# Reading a minibinder interface with regulatory protein zeste

The target was regulatory protein zeste from Portunus trituberculatus.

Target sequence: MAAAFSEKTCCSAPVSGLDKQQLIELVKEHIEVINDKSTKFYSANKKALAWQEIARKFSDVSGYKKTPQQVRKIWENIKNR

Starting minibinder: NSPTERLFNFLQYFLRIVQKGGISAETAEELLDETYIKIEATSLSQENKDMFYILLGKVLEKIKQGDQKGAIEVLSDVVRRVAPLLQ

Every structure and binding outcome described here was predicted by computation, not measured.

## Binder helices 2 and 3 around target F41

The first mutant, L32W/Y36L/L56M, ranked far worse than the starting design. All three original binder residues had touched target F41, and the mutant could not be placed reliably on the target. Bulky tryptophan may have crowded that ring, but the mutations' effects could not be separated.

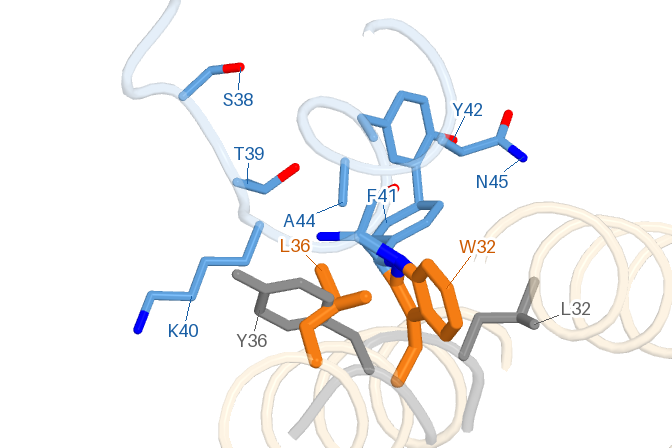
Y36L and L32W near target K40, F41 and A44, with old side chains gray, new ones orange and target residues blue. Each close-up shows one of several predicted models, with close polar atoms joined by dashes; some don't hold up in repeat predictions, and the text doesn't count them.

Q19E/Y36L/Y53L scored above the starting design and became the current lead. Binder position 19, in helix 1, made no lasting contact either way. L36, in helix 2, kept target K40 and A44 but released T39 and F41. L53, in helix 3, retained target F41, A44 and a backbone hydrogen bond to N45. Meanwhile, binder D33 gained a salt bridge to target K40, and binder D50 a hydrogen bond to target Q69. The smaller leucines may have let these polar groups settle closer.

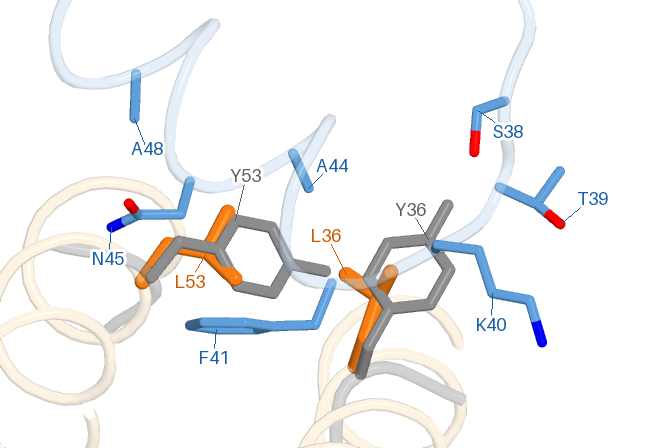
Y36L and Y53L beside target K40, F41, A44 and N45.

With D50Q/L53F, the binder ranked worse than the current lead. Q50 gave up the hydrogen bond to target Q69 for one to the A48 backbone, and also reached P68. F53 touched target A48 instead of F41. Either exchange on helix 3 could have been costly.

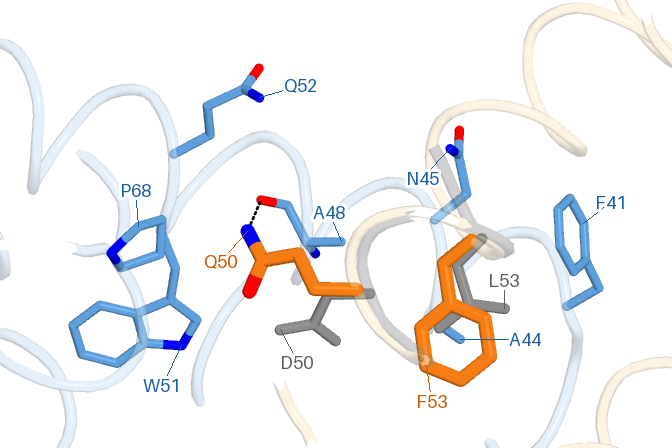
L53F and D50Q near target F41, A44, A48 and P68.

L36A scored level with the current lead and was not kept. Alanine touched target F41 in place of K40 and A44, while target R72 gained a contact with binder Q46 and a salt bridge with D50. A large side chain seemed dispensable at position 36, although those gains may have offset a loss.

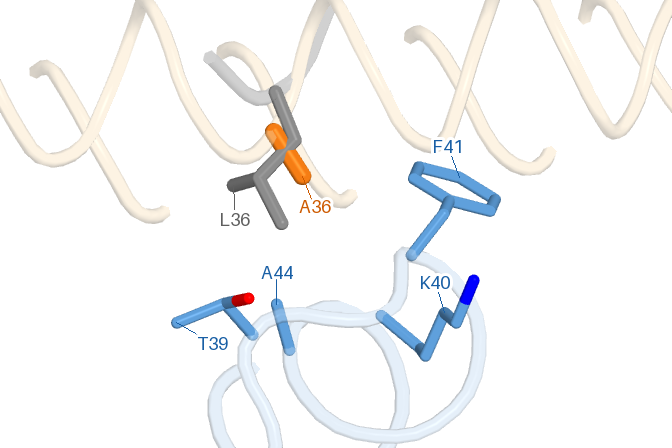
L36A beside target T39, K40, F41 and A44.

The mutant L36Y/K38R scored below the current lead. The restored tyrosine again spanned target T39, K40, F41 and A44, whereas binder position 38 had no consistent partner before or after. Tyrosine was therefore the likelier cause, a reminder that touching more of a target need not mean fitting it better.

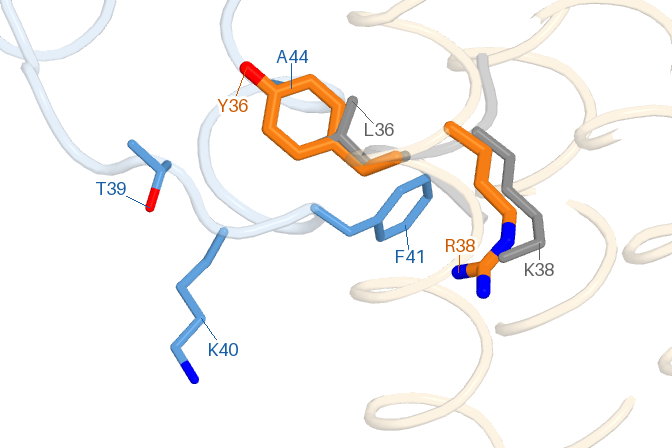
L36Y and K38R, shown with target T39, K40, F41 and A44.

## The hydrophobic patch and its polar edges

I54M ranked far worse than the current lead. Binder I54, in helix 3, had rested against target A48 and L49, and methionine left no dependable binding arrangement. Both side chains are hydrophobic, so the compact, branched shape of isoleucine probably suited this surface better than a long, flexible chain.

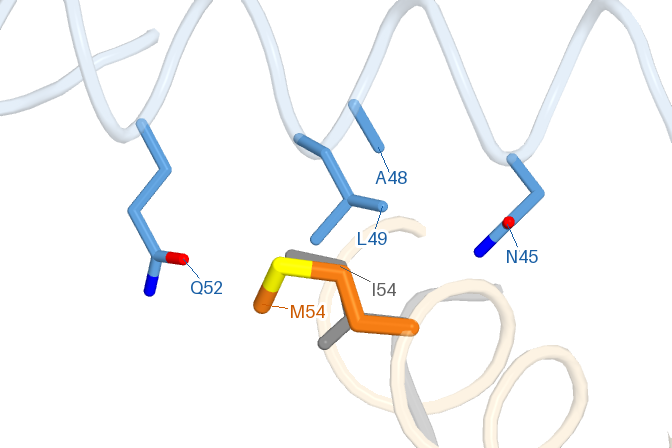
I54M near target N45, A48, L49 and Q52.

Next came L36I/E47R, which scored far below the current lead. Binder L36 had touched target K40 and A44, and E47 had touched Q69; afterwards, the binder's placement was uncertain. Isoleucine branches close to the backbone and may have fitted helix 2 poorly, or arginine may have been repelled by nearby target R72.

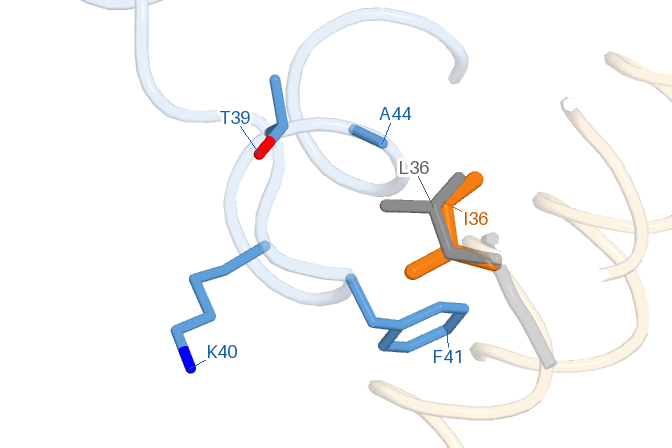
L36I beside target T39, K40, F41 and A44.

The triple mutant L32M/D33L/D50N ranked far worse than the current lead, yielding no convincing complex. Binder D33 had formed a salt bridge with target K40 and a hydrogen bond to the F41 backbone, and a leucine side chain can do neither. That loss was a plausible cause, although the binder residues facing the F41 ring (L32) and target A48 and Q69 (D50) changed too.

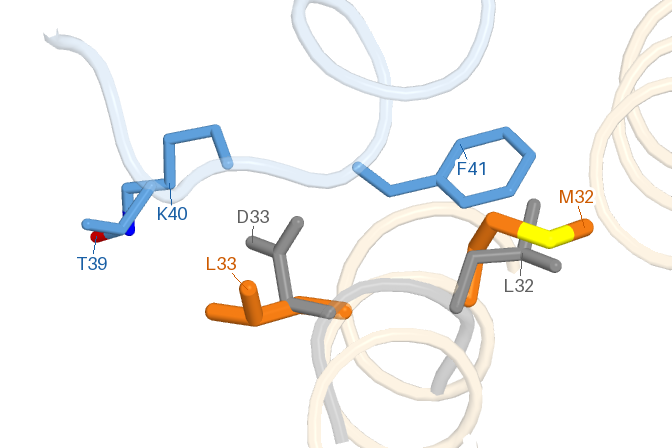
D33L and L32M near target T39, K40 and F41, with the mutant laid onto the earlier design's pose.

Combining L32N/E47L/L53F put the score far below the current lead's. Binder L32 and L53 had both touched target F41, and E47 had touched Q69. No trustworthy arrangement emerged, but polar asparagine would be expected to cover an aromatic ring poorly, and the other mutations may have added to the cost.

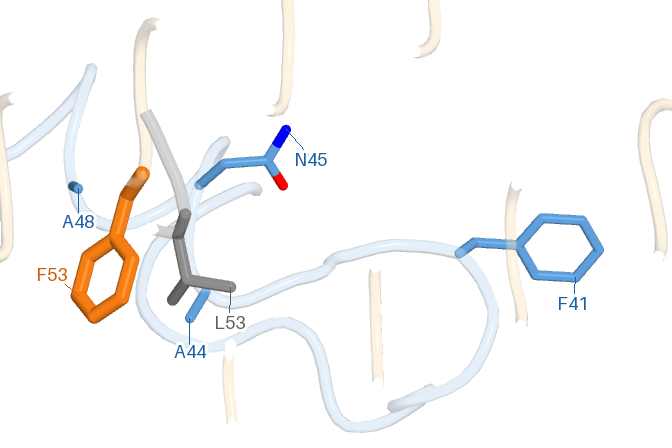
L53F near target F41, A44, N45 and A48.

D50N/I54R ranked far worse than the current lead, with no settled position on the target. Asparagine removed the binder's negative charge beside target A48 and Q69, while arginine put a long, charged chain where I54 had met A48 and L49. A mismatch with that hydrophobic surface seemed likely, though D50N was never tested alone.

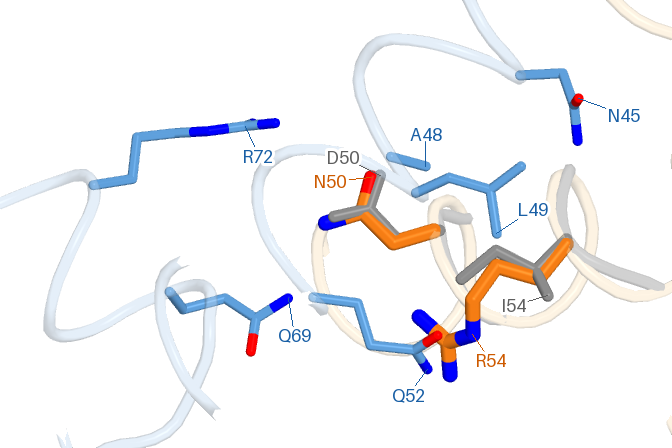
I54R and D50N near target A48, L49 and Q69, with the mutant superimposed on the earlier design's pose.

The pair I54S/L56I scored far below the current lead, and its binding mode was unresolved. Small, polar serine probably could not cover target A48 and L49 as I54 had. L56I, also in helix 3, moved the branch point of a side chain that had touched target F41, and may have contributed.

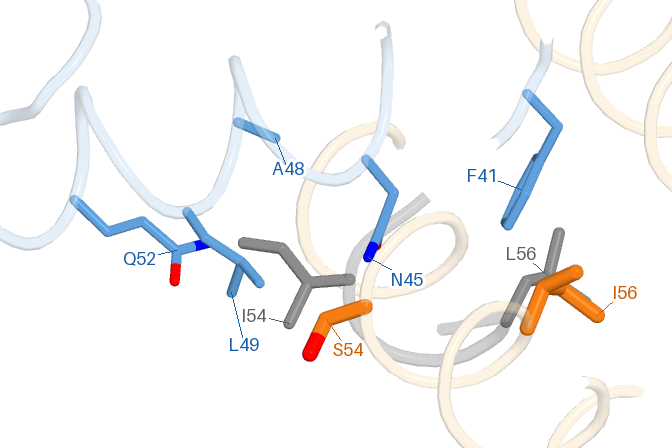
I54S and L56I beside target F41, A48 and L49.

## The rim near target Q69 and R72

Q46E ranked better and was carried forward as the current lead. Both glutamine and glutamate, on binder helix 3, only grazed target Q69 and R72. Binder L36 lost its contact with target K40, and in this design binder D50 formed a salt bridge with R72. Direct contacts at position 46 did not explain the gain, but extra negative charge may have complemented the target's arginine.

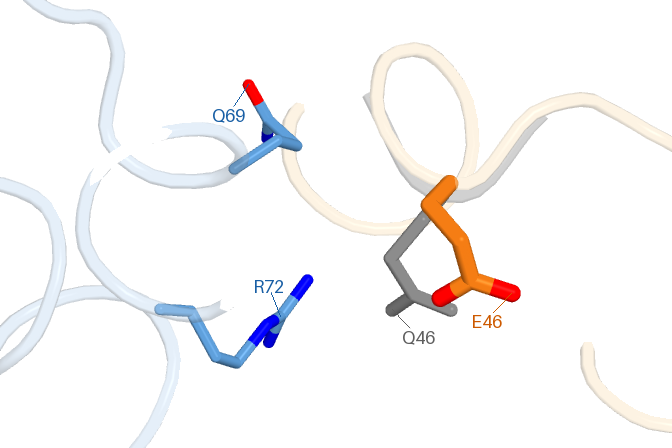
Q46E near target Q69 and R72.

## The side chains surrounding target F41

On its own, L53F scored below the current lead. Phenylalanine kept target A44 and the backbone hydrogen bond to N45 but lost F41, while binder L36 regained target K40. The same F41 contact had disappeared in D50Q/L53F, suggesting that leucine fitted beside the target's ring more easily than a second rigid ring did.

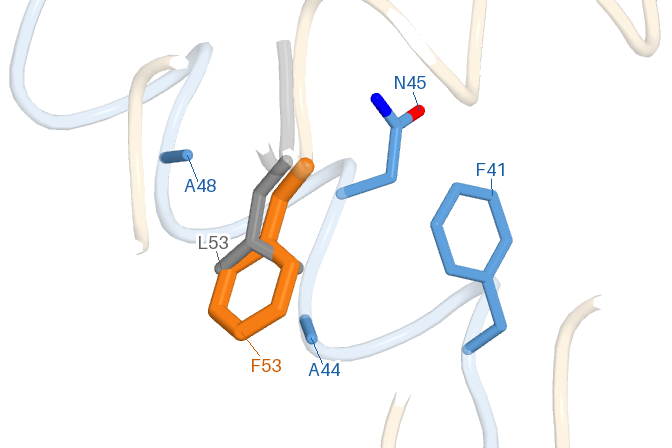
L53F beside target F41, A44, N45 and A48.

L32A/D33N ranked far worse than the current lead and produced no reliable complex. Alanine shortened a binder side chain that had reached target F41. Asparagine could in principle still hydrogen-bond to the target backbone, but it lacked the charge for D33's salt bridge with target K40. Either loss might have unseated helix 2.

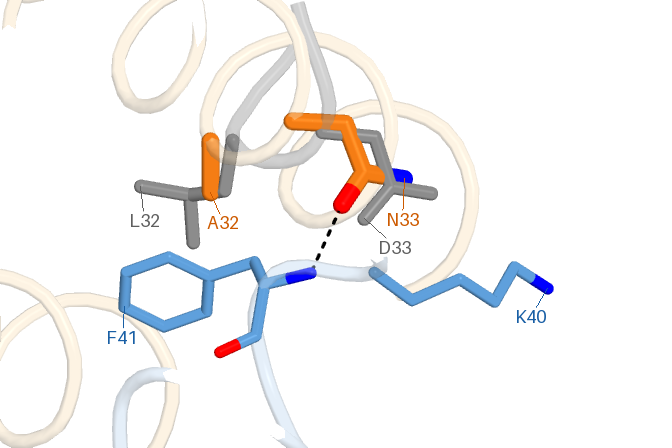
D33N and L32A near target K40 and F41.

The single mutation L32Y scored far below the current lead. Leucine had nestled against target F41, whereas tyrosine left the binder without a well-defined placement. Its larger ring and polar hydroxyl probably did not fit. A need for leucine's size and shape would also agree with the other mutants at binder position 32, although each carried additional mutations.

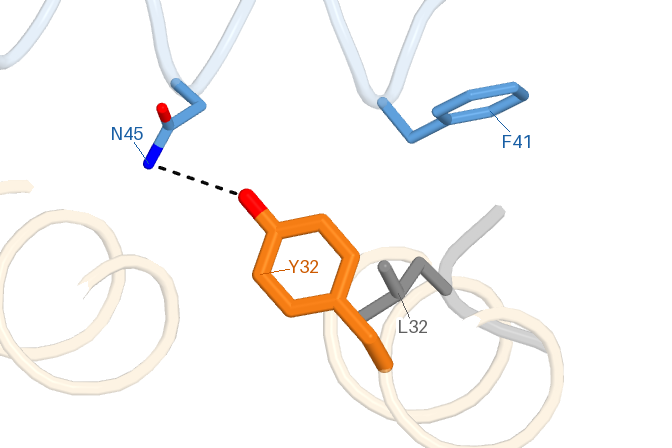
L32Y beside target F41 and N45.

## The interface edges and the surface beyond

E40R/D50H ranked better and became the current lead. On binder helix 2, E40 had lacked a stable partner, but the longer R40 donated a hydrogen bond to the backbone of target T39. H50 traded aspartate's links to target Q69 and R72 for packing against A48 and P68 and a hydrogen bond to Q52. Binder L53 also reached A48. Histidine's polar ring may have suited this mixed surface, but neither mutation could be credited alone.

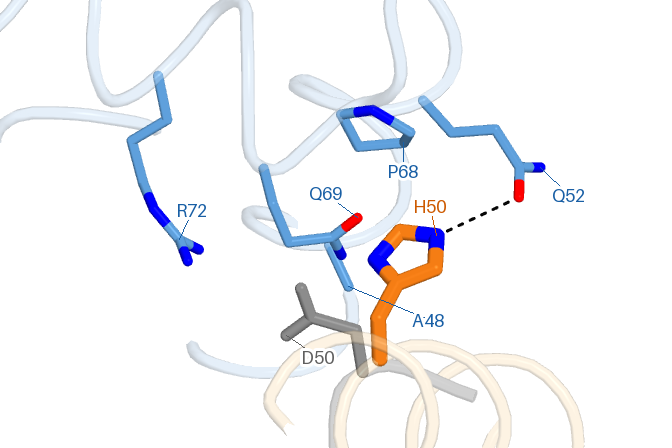
D50H among target A48, Q52, P68, Q69 and R72.

T35I/D77E/L86M ranked about the same as the current lead and was not retained. These binder positions lay in helix 2, helix 4 and a loop, respectively. None engaged the target consistently before or after, which probably explained the indifference.

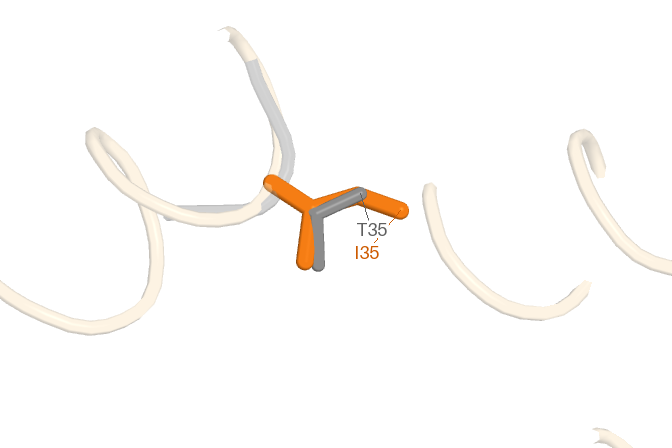
T35I, with no target residue close enough to be drawn.

## What this target wants from a binder

The best design carried Q19E/Y36L/E40R/Q46E/D50H/Y53L. It ranked far better than the starting design, and its interface was predicted with confidence.

Final sequence: NSPTERLFNFLQYFLRIVEKGGISAETAEELLDETLIKIRATSLSEENKHMFLILLGKVLEKIKQGDQKGAIEVLSDVVRRVAPLLQ

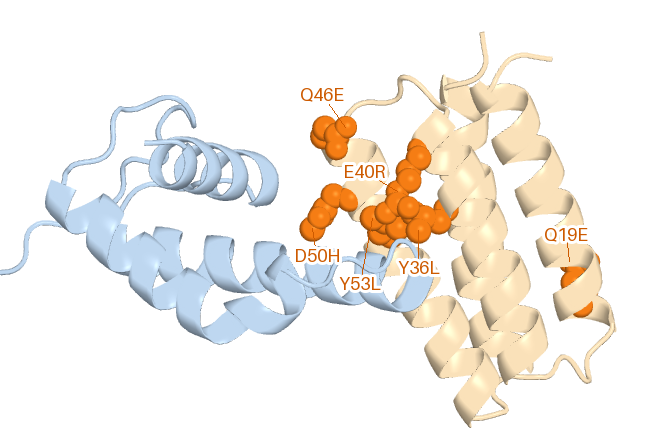
The whole final complex, with the target pale blue, the binder pale orange and side chains that differ from the start as orange spheres.

The predictions favored an aliphatic face on binder helices 2 and 3. Leucines 32, 36, 53 and 56 gathered around target F41, while I54 covered target A48 and L49. Position 36 also tolerated alanine.

Around that core, they favored polar side chains with matching partners: binder D33 for target K40 and the F41 backbone, and an acidic E46 near target R72. Binder R40 and H50 were favored as a pair, the first reaching the target's T39 backbone and the second its A48, Q52 and P68.

The clearest things to avoid, each isolated by a single mutation, were tyrosine at binder position 32, phenylalanine at 53 and methionine at 54. Mutants that restored Y36, removed the charge of D33 or made position 54 polar were also disfavored, though that evidence came only from combinations. Overall, predicted binding appeared to depend more on well-fitted side chains than on added bulk.